Refining a minibinder against a Phycisphaerae protein

The target is a nucleoside phosphorylase domain-containing protein from Phycisphaerae, possibly a single domain of it. Its site combines helices and loops, with a nonpolar patch bordered by arginines.

Target sequence: MSPAPLIICPLHFERAHLRRRLPPSWTVCVGGRGASSITRWVERQPEPAGPVVLAGLAGALTVGVVDPGQAATVSHVRAPEGGSWRPTWPASPSTGCVATSVEAMLTTPADRVACHTATGADLVDEESVAFARSVTERGWSSWGIVRGVSDAADTRLPPGVSGWVGEDGRTRGLRVALTVMRHPGAVVAMGHLRTSSRGALDAVARLLVRCAGA

Starting binder, 72 residues in three helices: MSERFRALMKIIVIILADEYDVDEDEAAEEFMRIFKKNFNEGVANDDDDQVEALLKSFAEYEERLEEKEDED

Modelled complex:
């Protein structure tokens, strides 16, 4: 009997969404947002008995590789400063994407093009590089990354979105409310982002189950 | 006034439902109950500030959800 994967999400709403759609025997944790939070999460515990999989949302850097509402496995992780890692889970050959991480959200198409040019990455998040580096440094044998796309390369993100979630992965609800009061037109973009994010997390759950069963 | 305020309430409910894995309709019902209580208390003290009642209700409901999450 193979141990169930341990699923780690940067954000609380990612965990909340995924745990209802994954087998009850799987553990789904919050690791926090960003490189420092994920690094500390990896450092605080022994190697899990089964695979450890970073799961959550990412932005697209390229058009048409992974559309909003869809998910992909990550076959390579590349850092802007030149590091590179290959996930070891799932064990089967993967046609997955290249992921990179940045410290601050890329809110303009020009920034996303520059990031793609520097890294060759298809997807961008805030945790994949730190996760890959940390688990590799600790010598963990079975680790992977699955990301769902919440926003397309050409998507305009709502104003102030980078401040909506804290390092503990918790949504700062009052800050989001203040954004609505200052920018009422942002409600439409927020609704679209929520819809695509929830669809993407549905896709992440399905992909996780498929990969674990293979 | 009413359109903006309703939009704000809807967003608060959605955020809390998504964050704490609560059914959206249940969250809406409970939040509205807390809001009506807090607004009525304000009116009884000659304070009919809807925004103040909303912010108080958000903090109160979030605290309840955190406490329940910790119990699990």
């Amino acid at each position: 009997m193979s141990p169930a994967p341990l699923i780690i999400c940067p954000l609380h709403f990612e965990r909340a969404h995924l745990r209802r759609r994954l087998p009850p025997s799987w553990t789904v944790c919050v690791g926090g947002r960003g490189a420092s939070s994920i690094t500390r999460w990896v450092e605080r515990q022994p190697e899990p008995a089964g695979p450890v999989v970073l799961a959550g949302l990412a932005g697209a850097l390229t058009v048409g590789v992974v559309d909003p509402g869809q998910a992909a496995t990550v076959s390579h992780v590349r850092a802007p400063e030149g590091g590179s890692w290959r996930p070891t889970w799932p064990a089967s050959p993967s046609t997955g994407c290249v992921a990179t991480s940045v410290e601050a959200m890329l809110t303009t198409p020009a920034d996303r093009v520059a990031c793609h040019t520097a890294t060759g990455a298809d997807l961008v998040d805030e945790e994949s590089v730190a996760f890959a580096r940390s688990v590799t440094e600790r010598g963990w044998s079975s680790w992977g990354i699955v990301r769902g796309v919440s926003d397309a390369a050409d998507t305009r993100l709502p104003p102030g979105v980078s401040g909506w979630v804290g390092e503990d992965g918790r949504t700062r609800g009052l800050r989001v409310a203040l954004t609505v009061m200052r920018h009422p037109g942002a409600v439409v973009a927020m609704g679209h982002l929520r819809t695509s994010s929830r669809g993407a997390l549905d896709a992440v759950a399905r992909l996780l189950v498929r990969c674990a069963g293979a | 006034m009413s359109e903006r305020f309703r939009a704000l309430m809807k967003i608060i409910v959605i955020i809390l439902a998504d964050e704490y894995d609560v059914d959206e309709d249940e969250a809406a019902e409970e939040f509205m109950r807390i809001f009506k209580k807090n607004f009525n208390e304000g009116v009884a003290n000659d304070d009919d500030d809807q925004v103040e009642a909303l912010l108080k209700s958000f903090a109160e409901y979030e605290e309840r959800l955190e406490e329940k999450e910790d119990e699990d």

At the start, the binder's first helix lays L8, I11 and I15 along the target stretch from T171 to M181, with F58 alongside from the third helix. Acidic binder residues face the target's arginines. All structures and binding effects here come from computation, and none has been measured in a laboratory. Each mutant is built on the current lead, the best design so far, and compared with it.

Mutant 1. I11M+E19D+D21N is a large predicted loss for binding. The mutant has no reliable placement on the target. In the current lead, binder E19 forms a salt bridge with target R170 and hydrogen-bonds to the backbone and side chain of target T171. The shorter aspartate may fall out of reach, though the other swaps could also be responsible.

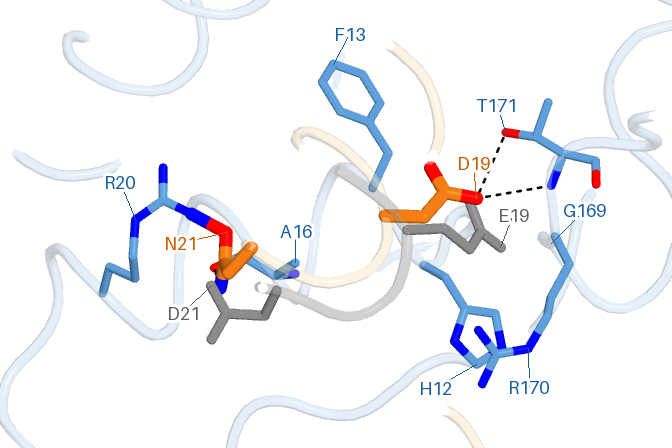
E19D and D21N near target A16, R20, R170 and T171, with old side chains gray, new ones orange and target residues blue. These views use one predicted model apiece and draw its polar contacts as dashes; the text counts only contacts that most of the models share.

Mutant 2. With I11M+D21F, predicted affinity worsens sharply, and the docking is uncertain. Binder I11 normally rests against target V180, while binder D21 pairs with target R19 and R20. Phenylalanine brings bulk without charge, but the longer methionine, shared with the previous mutant, is also a suspect.

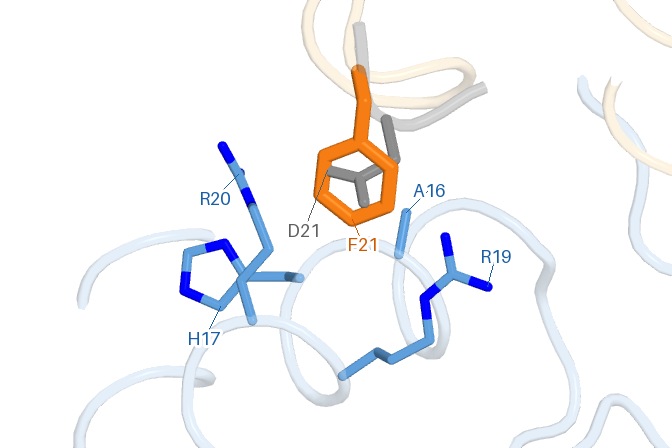
D21F beside target A16, H17, R19 and R20.

Mutant 3. After E19T+D21W+E62Y, the binder is expected to hold the target far more loosely than the current lead does. No dependable complex emerges. Binder E62 only grazes target T171, so losing the arginine-paired acids at binder positions 19 and 21 seems the likelier cause.

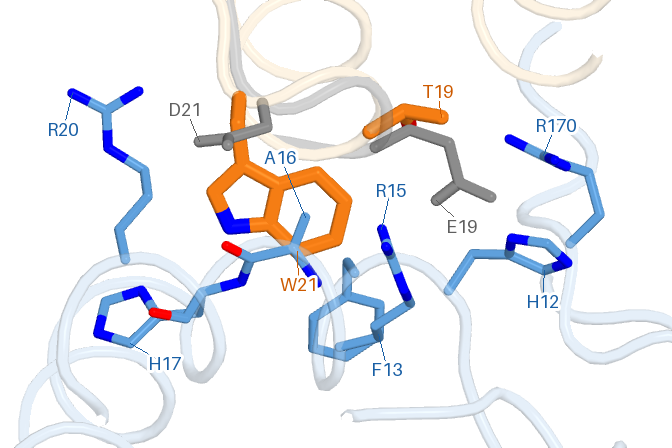
D21W and E19T near target A16, R20 and R170, with the mutant laid onto the earlier design's pose.

Mutant 4. With L8V+F58L included, the binder should track the current lead closely in predicted binding. Binder V8 keeps target M181 and trades A177 for V180, while binder L58 covers target G173 and L174 as phenylalanine did. Smaller nonpolar side chains appear acceptable here, but the current lead stays.

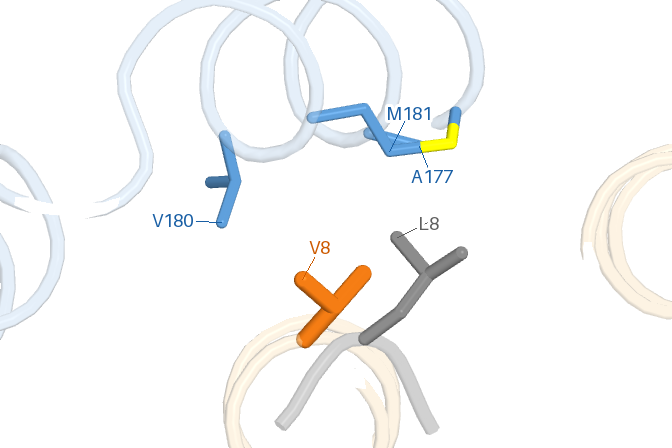
L8V against target A177, V180 and M181.

Mutant 5. Should D18E+D21E+E24Y be adopted, the target is predicted to be held more weakly. Binder E18 preserves the salt bridges to target R194 and R198, and binder E21 keeps target R19 while exchanging R20 for R15. Binder Y24 loses the bridge to target R194 and finds no replacement, which plausibly explains the drop.

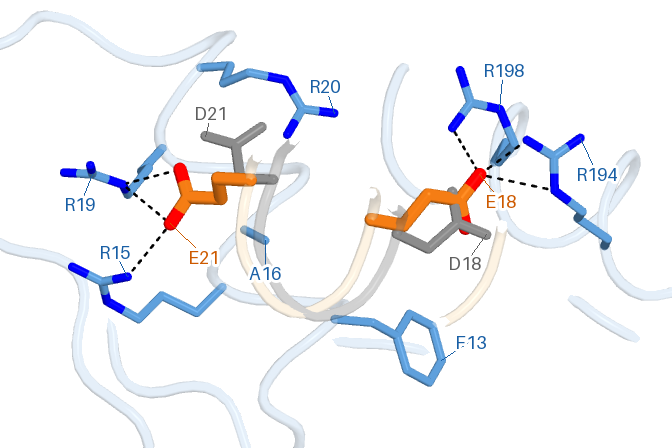
D21E and D18E among target R15, R19, R20, R194 and R198.

Mutant 6. L8F+E19K is a large loss in computed binding, with no trustworthy bound arrangement. Lysine puts a positive charge where the binder faces target R170, which should repel it. Phenylalanine may also crowd the spot leucine fills against target A177 and M181.

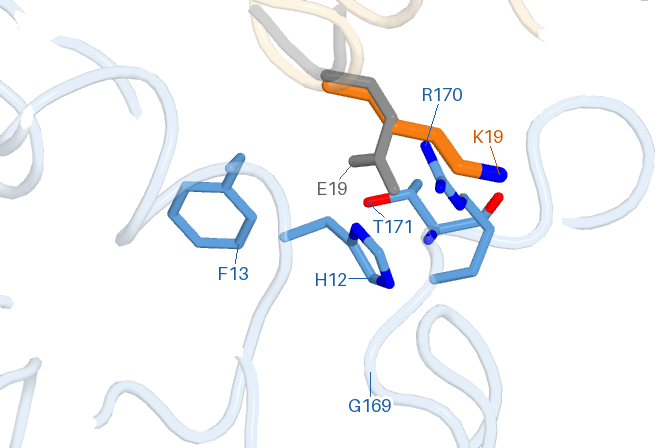
E19K near target R170 and T171, with the mutant laid onto the earlier design's pose.

Mutant 7. For I14E+Y20Q, modelled affinity worsens. Binder E14 still lies against target R194 and adds a salt bridge to it. However, binder Q20 gives up the tyrosine's packing and hydrogen bond with target R170, and binder F58 slips off target L174. The new charge pair apparently cannot make up the difference.

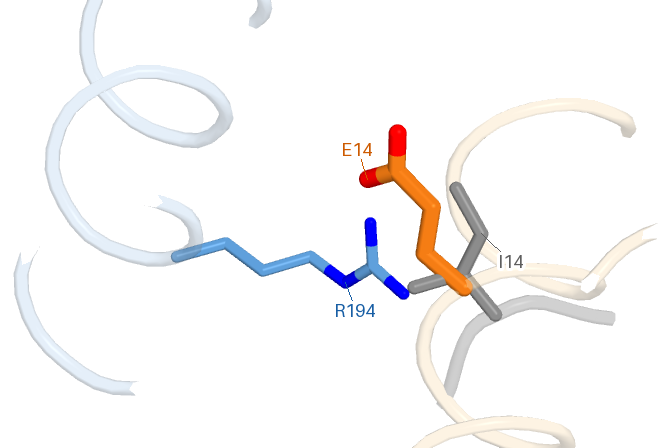
I14E beside target R194.

Mutant 8. After Y20F+D21G+E69H, the predicted hold is much looser than the current lead's, and the binder's position is unresolved. The swaps remove the tyrosine hydroxyl and the E69 charge, both directed at target R170, along with the acid facing target R19 and R20. Their separate costs are unknown.

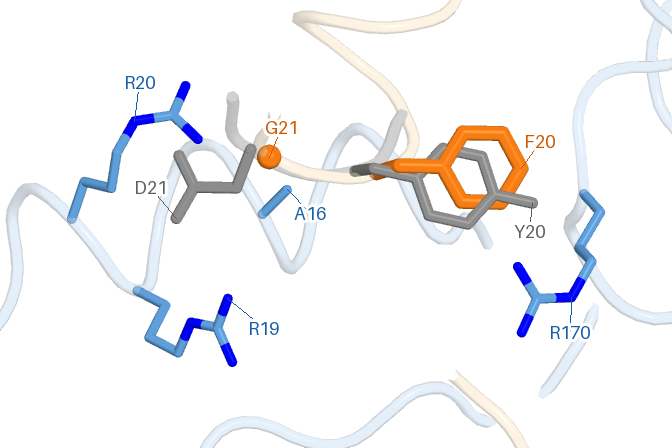
D21G and Y20F near target A16, R19, R20 and R170.

Mutant 9. As long as R4Q+I15K is included, the binder is predicted to bind far less well than the current lead. Binder Q4 loses target P184. Binder K15 leaves target G173 and V176 for F13, keeping T171. The whole binder shifts, and its I14 and D18 let go of target R194. A charge probably sits poorly in the isoleucine's nonpolar seat.

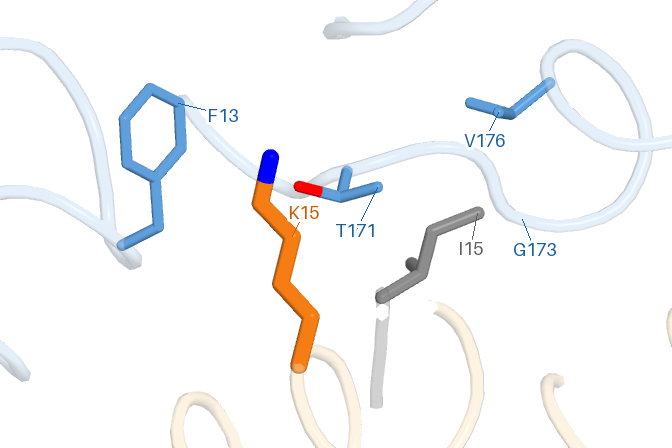
I15K among target F13, T171, G173 and V176.

Mutant 10. Should A7T+L55F be adopted, the target is expected to be held more tightly. Binder T7 reaches target V187, where alanine had no lasting contact, and binder F55 settles against target L174, which leucine only brushed. Either enlargement could help by covering more nonpolar surface. This mutant becomes the current lead.

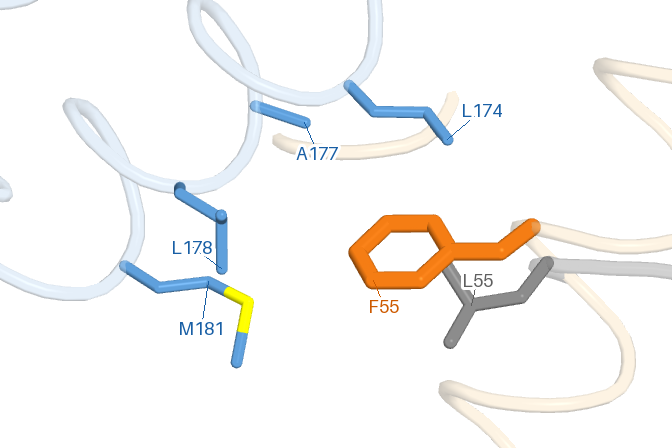
L55F near target L174, A177, L178 and M181.

Mutant 11. E24L+E62K is a predicted loss for binding. Binder L24 cannot keep the salt bridge to target R194, and binder K62 loses the glutamate's faint contact with target R170 and T171. As in mutant 5, removing the acid at position 24 accompanies a setback, although lysine near an arginine may add to it.

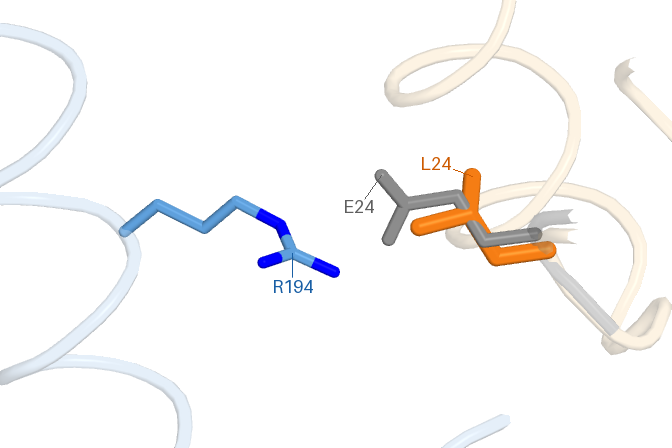
E24L beside target R194.

Mutant 12. With R4N+L8H, computed affinity worsens greatly. Binder position 4 has no stable partner before or after. Binder H8 keeps target V180 but moves from A177 and M181 to P184 and V187, while binder T7, I11 and I15 each lose contacts. A polar ring seems to disturb the helix's fit on this greasy patch.

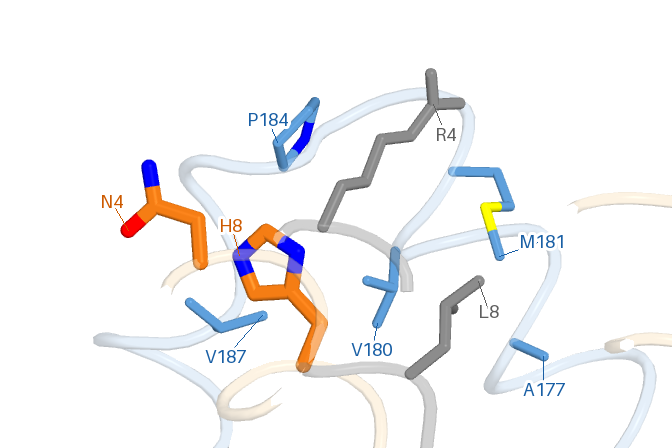
L8H and R4N near target A177, V180, M181, P184 and V187.

Mutant 13. After I11V+F58Y, the binder is predicted to grip more tightly than the current lead. Binder V11 keeps target V180 with a smaller side chain. Binder Y58 gives up target L174 but stays against G173 and hydrogen-bonds to its backbone. That bond may contribute, though neither swap is tested alone. Both are carried into the new lead.

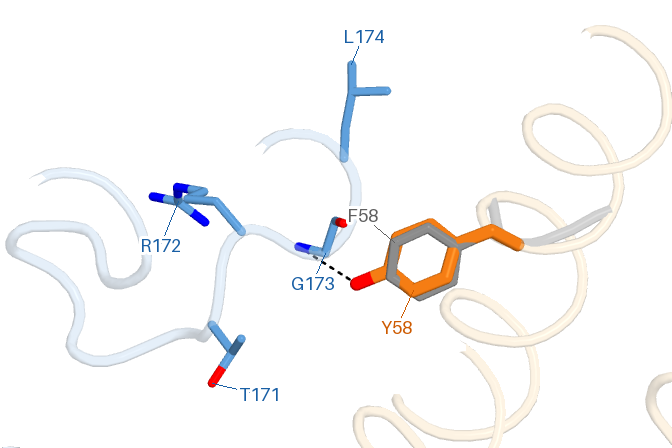
F58Y beside target T171, R172, G173 and L174.

Mutant 14. With R4W+L8Q+E19H included, expected binding falls far below the current lead's. The mutant finds no convincing place on the target. Tryptophan replaces the binder arginine now hydrogen-bonded to the backbone of target M181, glutamine brings polarity to the nonpolar patch, and histidine removes the acid facing target R170. Any of these could hurt.

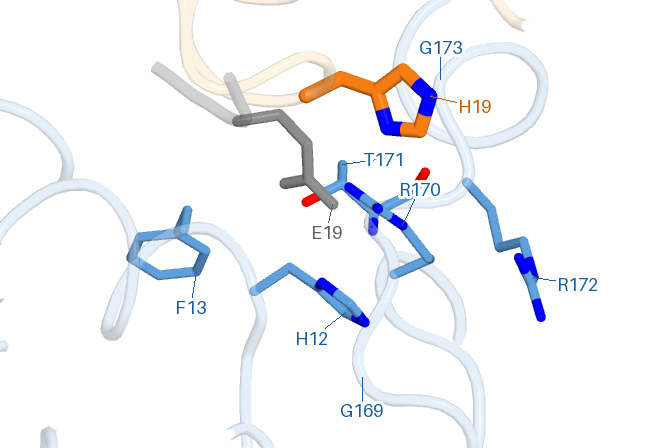
E19H near target G169, R170 and T171, with the mutant laid onto the earlier design's pose.

Mutant 15. Should I12L+Y20F+E24D be adopted, the modelled hold on the target tightens. Binder F20 leans on target R170 without the old hydrogen bond, and binder D24 retains the bridge to target R194. Binder D21 gains a backbone hydrogen bond with target R20 and a bridge to target R21. Yet binder L12 only skims target A177, which isoleucine pressed against, and binder Y58 loses its hydrogen bond, so the contacts do not clearly explain the gain. This mutant takes over as the current lead.

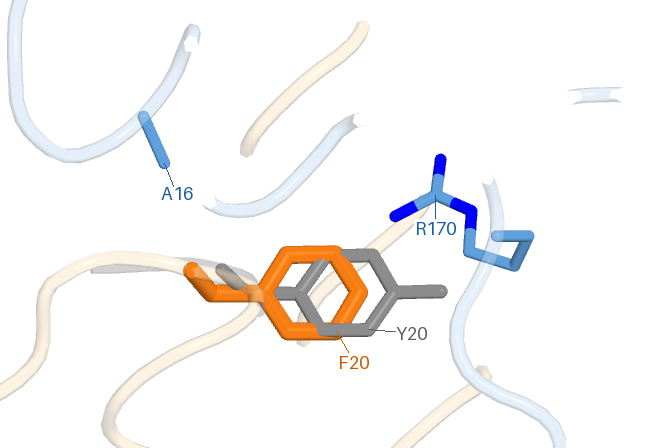
Y20F near target A16 and R170.

Mutant 16. I14N+E19N is a large loss for predicted binding, and no credible complex forms. Asparagine replaces the isoleucine lying along target R194. At binder position 19 it is shorter than glutamate and uncharged, so it probably cannot maintain the links to target R170 and T171.

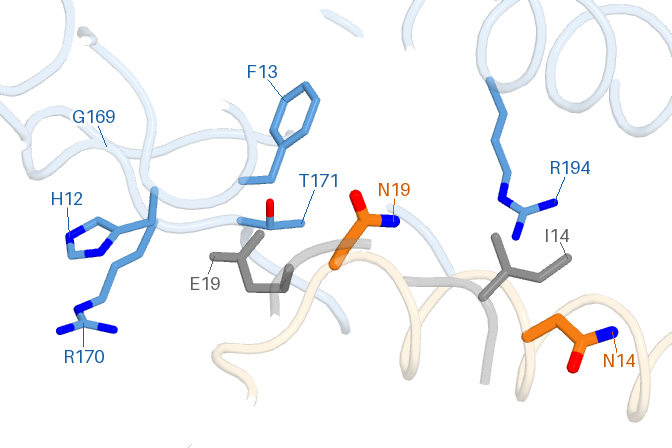
E19N and I14N near target R170, T171 and R194.

Mutant 17. For D21G+A59S, predicted affinity is maintained, and the current lead stays. Binder G21 loses the bridges to target R20 and R21 but keeps the backbone hydrogen bond. Binder S59 just reaches target L174, and binder L12, I15 and Y58 gain packing that may compensate. This mutant contains both F20 and G21, which casts suspicion on E69H in mutant 8, though the backgrounds differ.

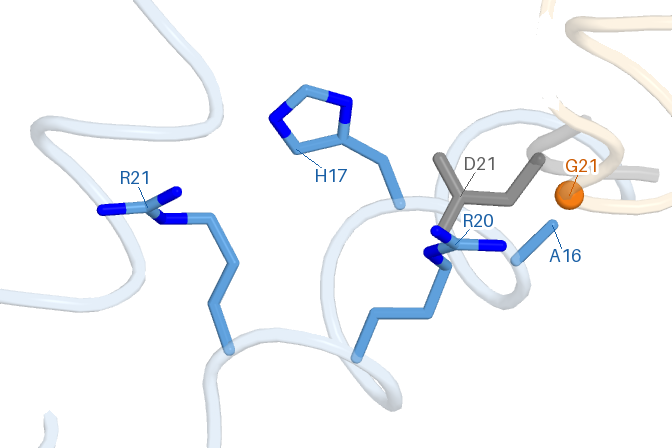
D21G beside target A16, H17, R20 and R21.

Mutant 18. After E19N+F31L, the binder is predicted to hold on far more loosely than the current lead. Binder N19 loses the bridge to target R170 and the hydrogen bonds to target T171, which it now hardly reaches. Binder D21 and D24 also lose salt bridges. Position 31 has no persistent target contact either way, so E19N is the likelier cause, although F31L could disturb the binder's fold.

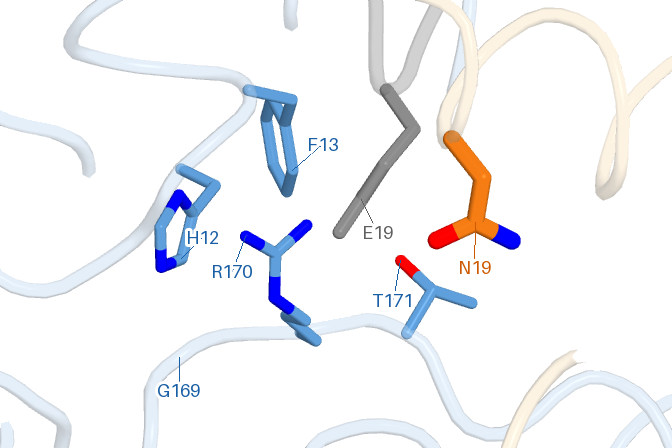
E19N near target G169, R170 and T171.

The best design overall is mutant 15, which carries A7T+I11V+I12L+Y20F+E24D+L55F+F58Y. Its interface is modelled with confidence, and it is predicted to bind far better than the start.

Final sequence: MSERFRTLMKVLVIILADEFDVDDDEAAEEFMRIFKKNFNEGVANDDDDQVEALFKSYAEYEERLEEKEDED

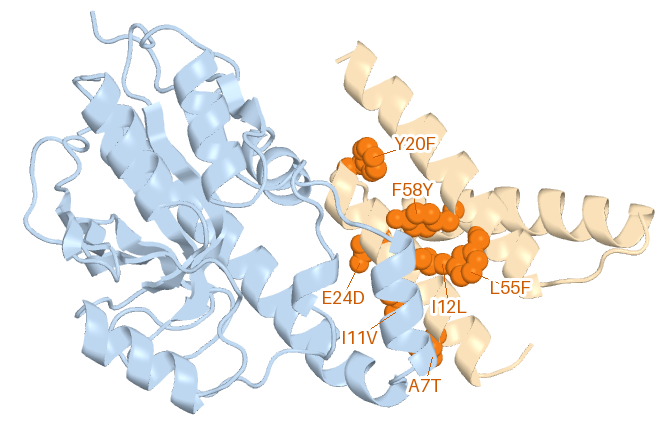
The final complex, with the target pale blue, the binder pale orange and side chains that differ from the start as orange spheres.

Against this target, the predictions favor a nonpolar face edged with acids. Binder E19 has the strongest support: every mutant replacing it fares far worse, though always alongside other swaps. Its length and charge appear suited to reaching target R170 and T171 together. The favored design also keeps D18 against target R194 and R198, an acid at position 24 for target R194, and E69 for target R15 and R170. The acid at binder position 21 appears dispensable in at least one setting.

For packing, the predictions favor aliphatic side chains at binder positions 8, 11, 14 and 15, threonine at 7 against target V187, and aromatic rings at 20, 55 and 58 against target R170, L174 and G173, respectively. They argue against polar or bulky residues at binder position 8, methionine at 11, lysine at 15, and uncharged replacements at 19 or 24.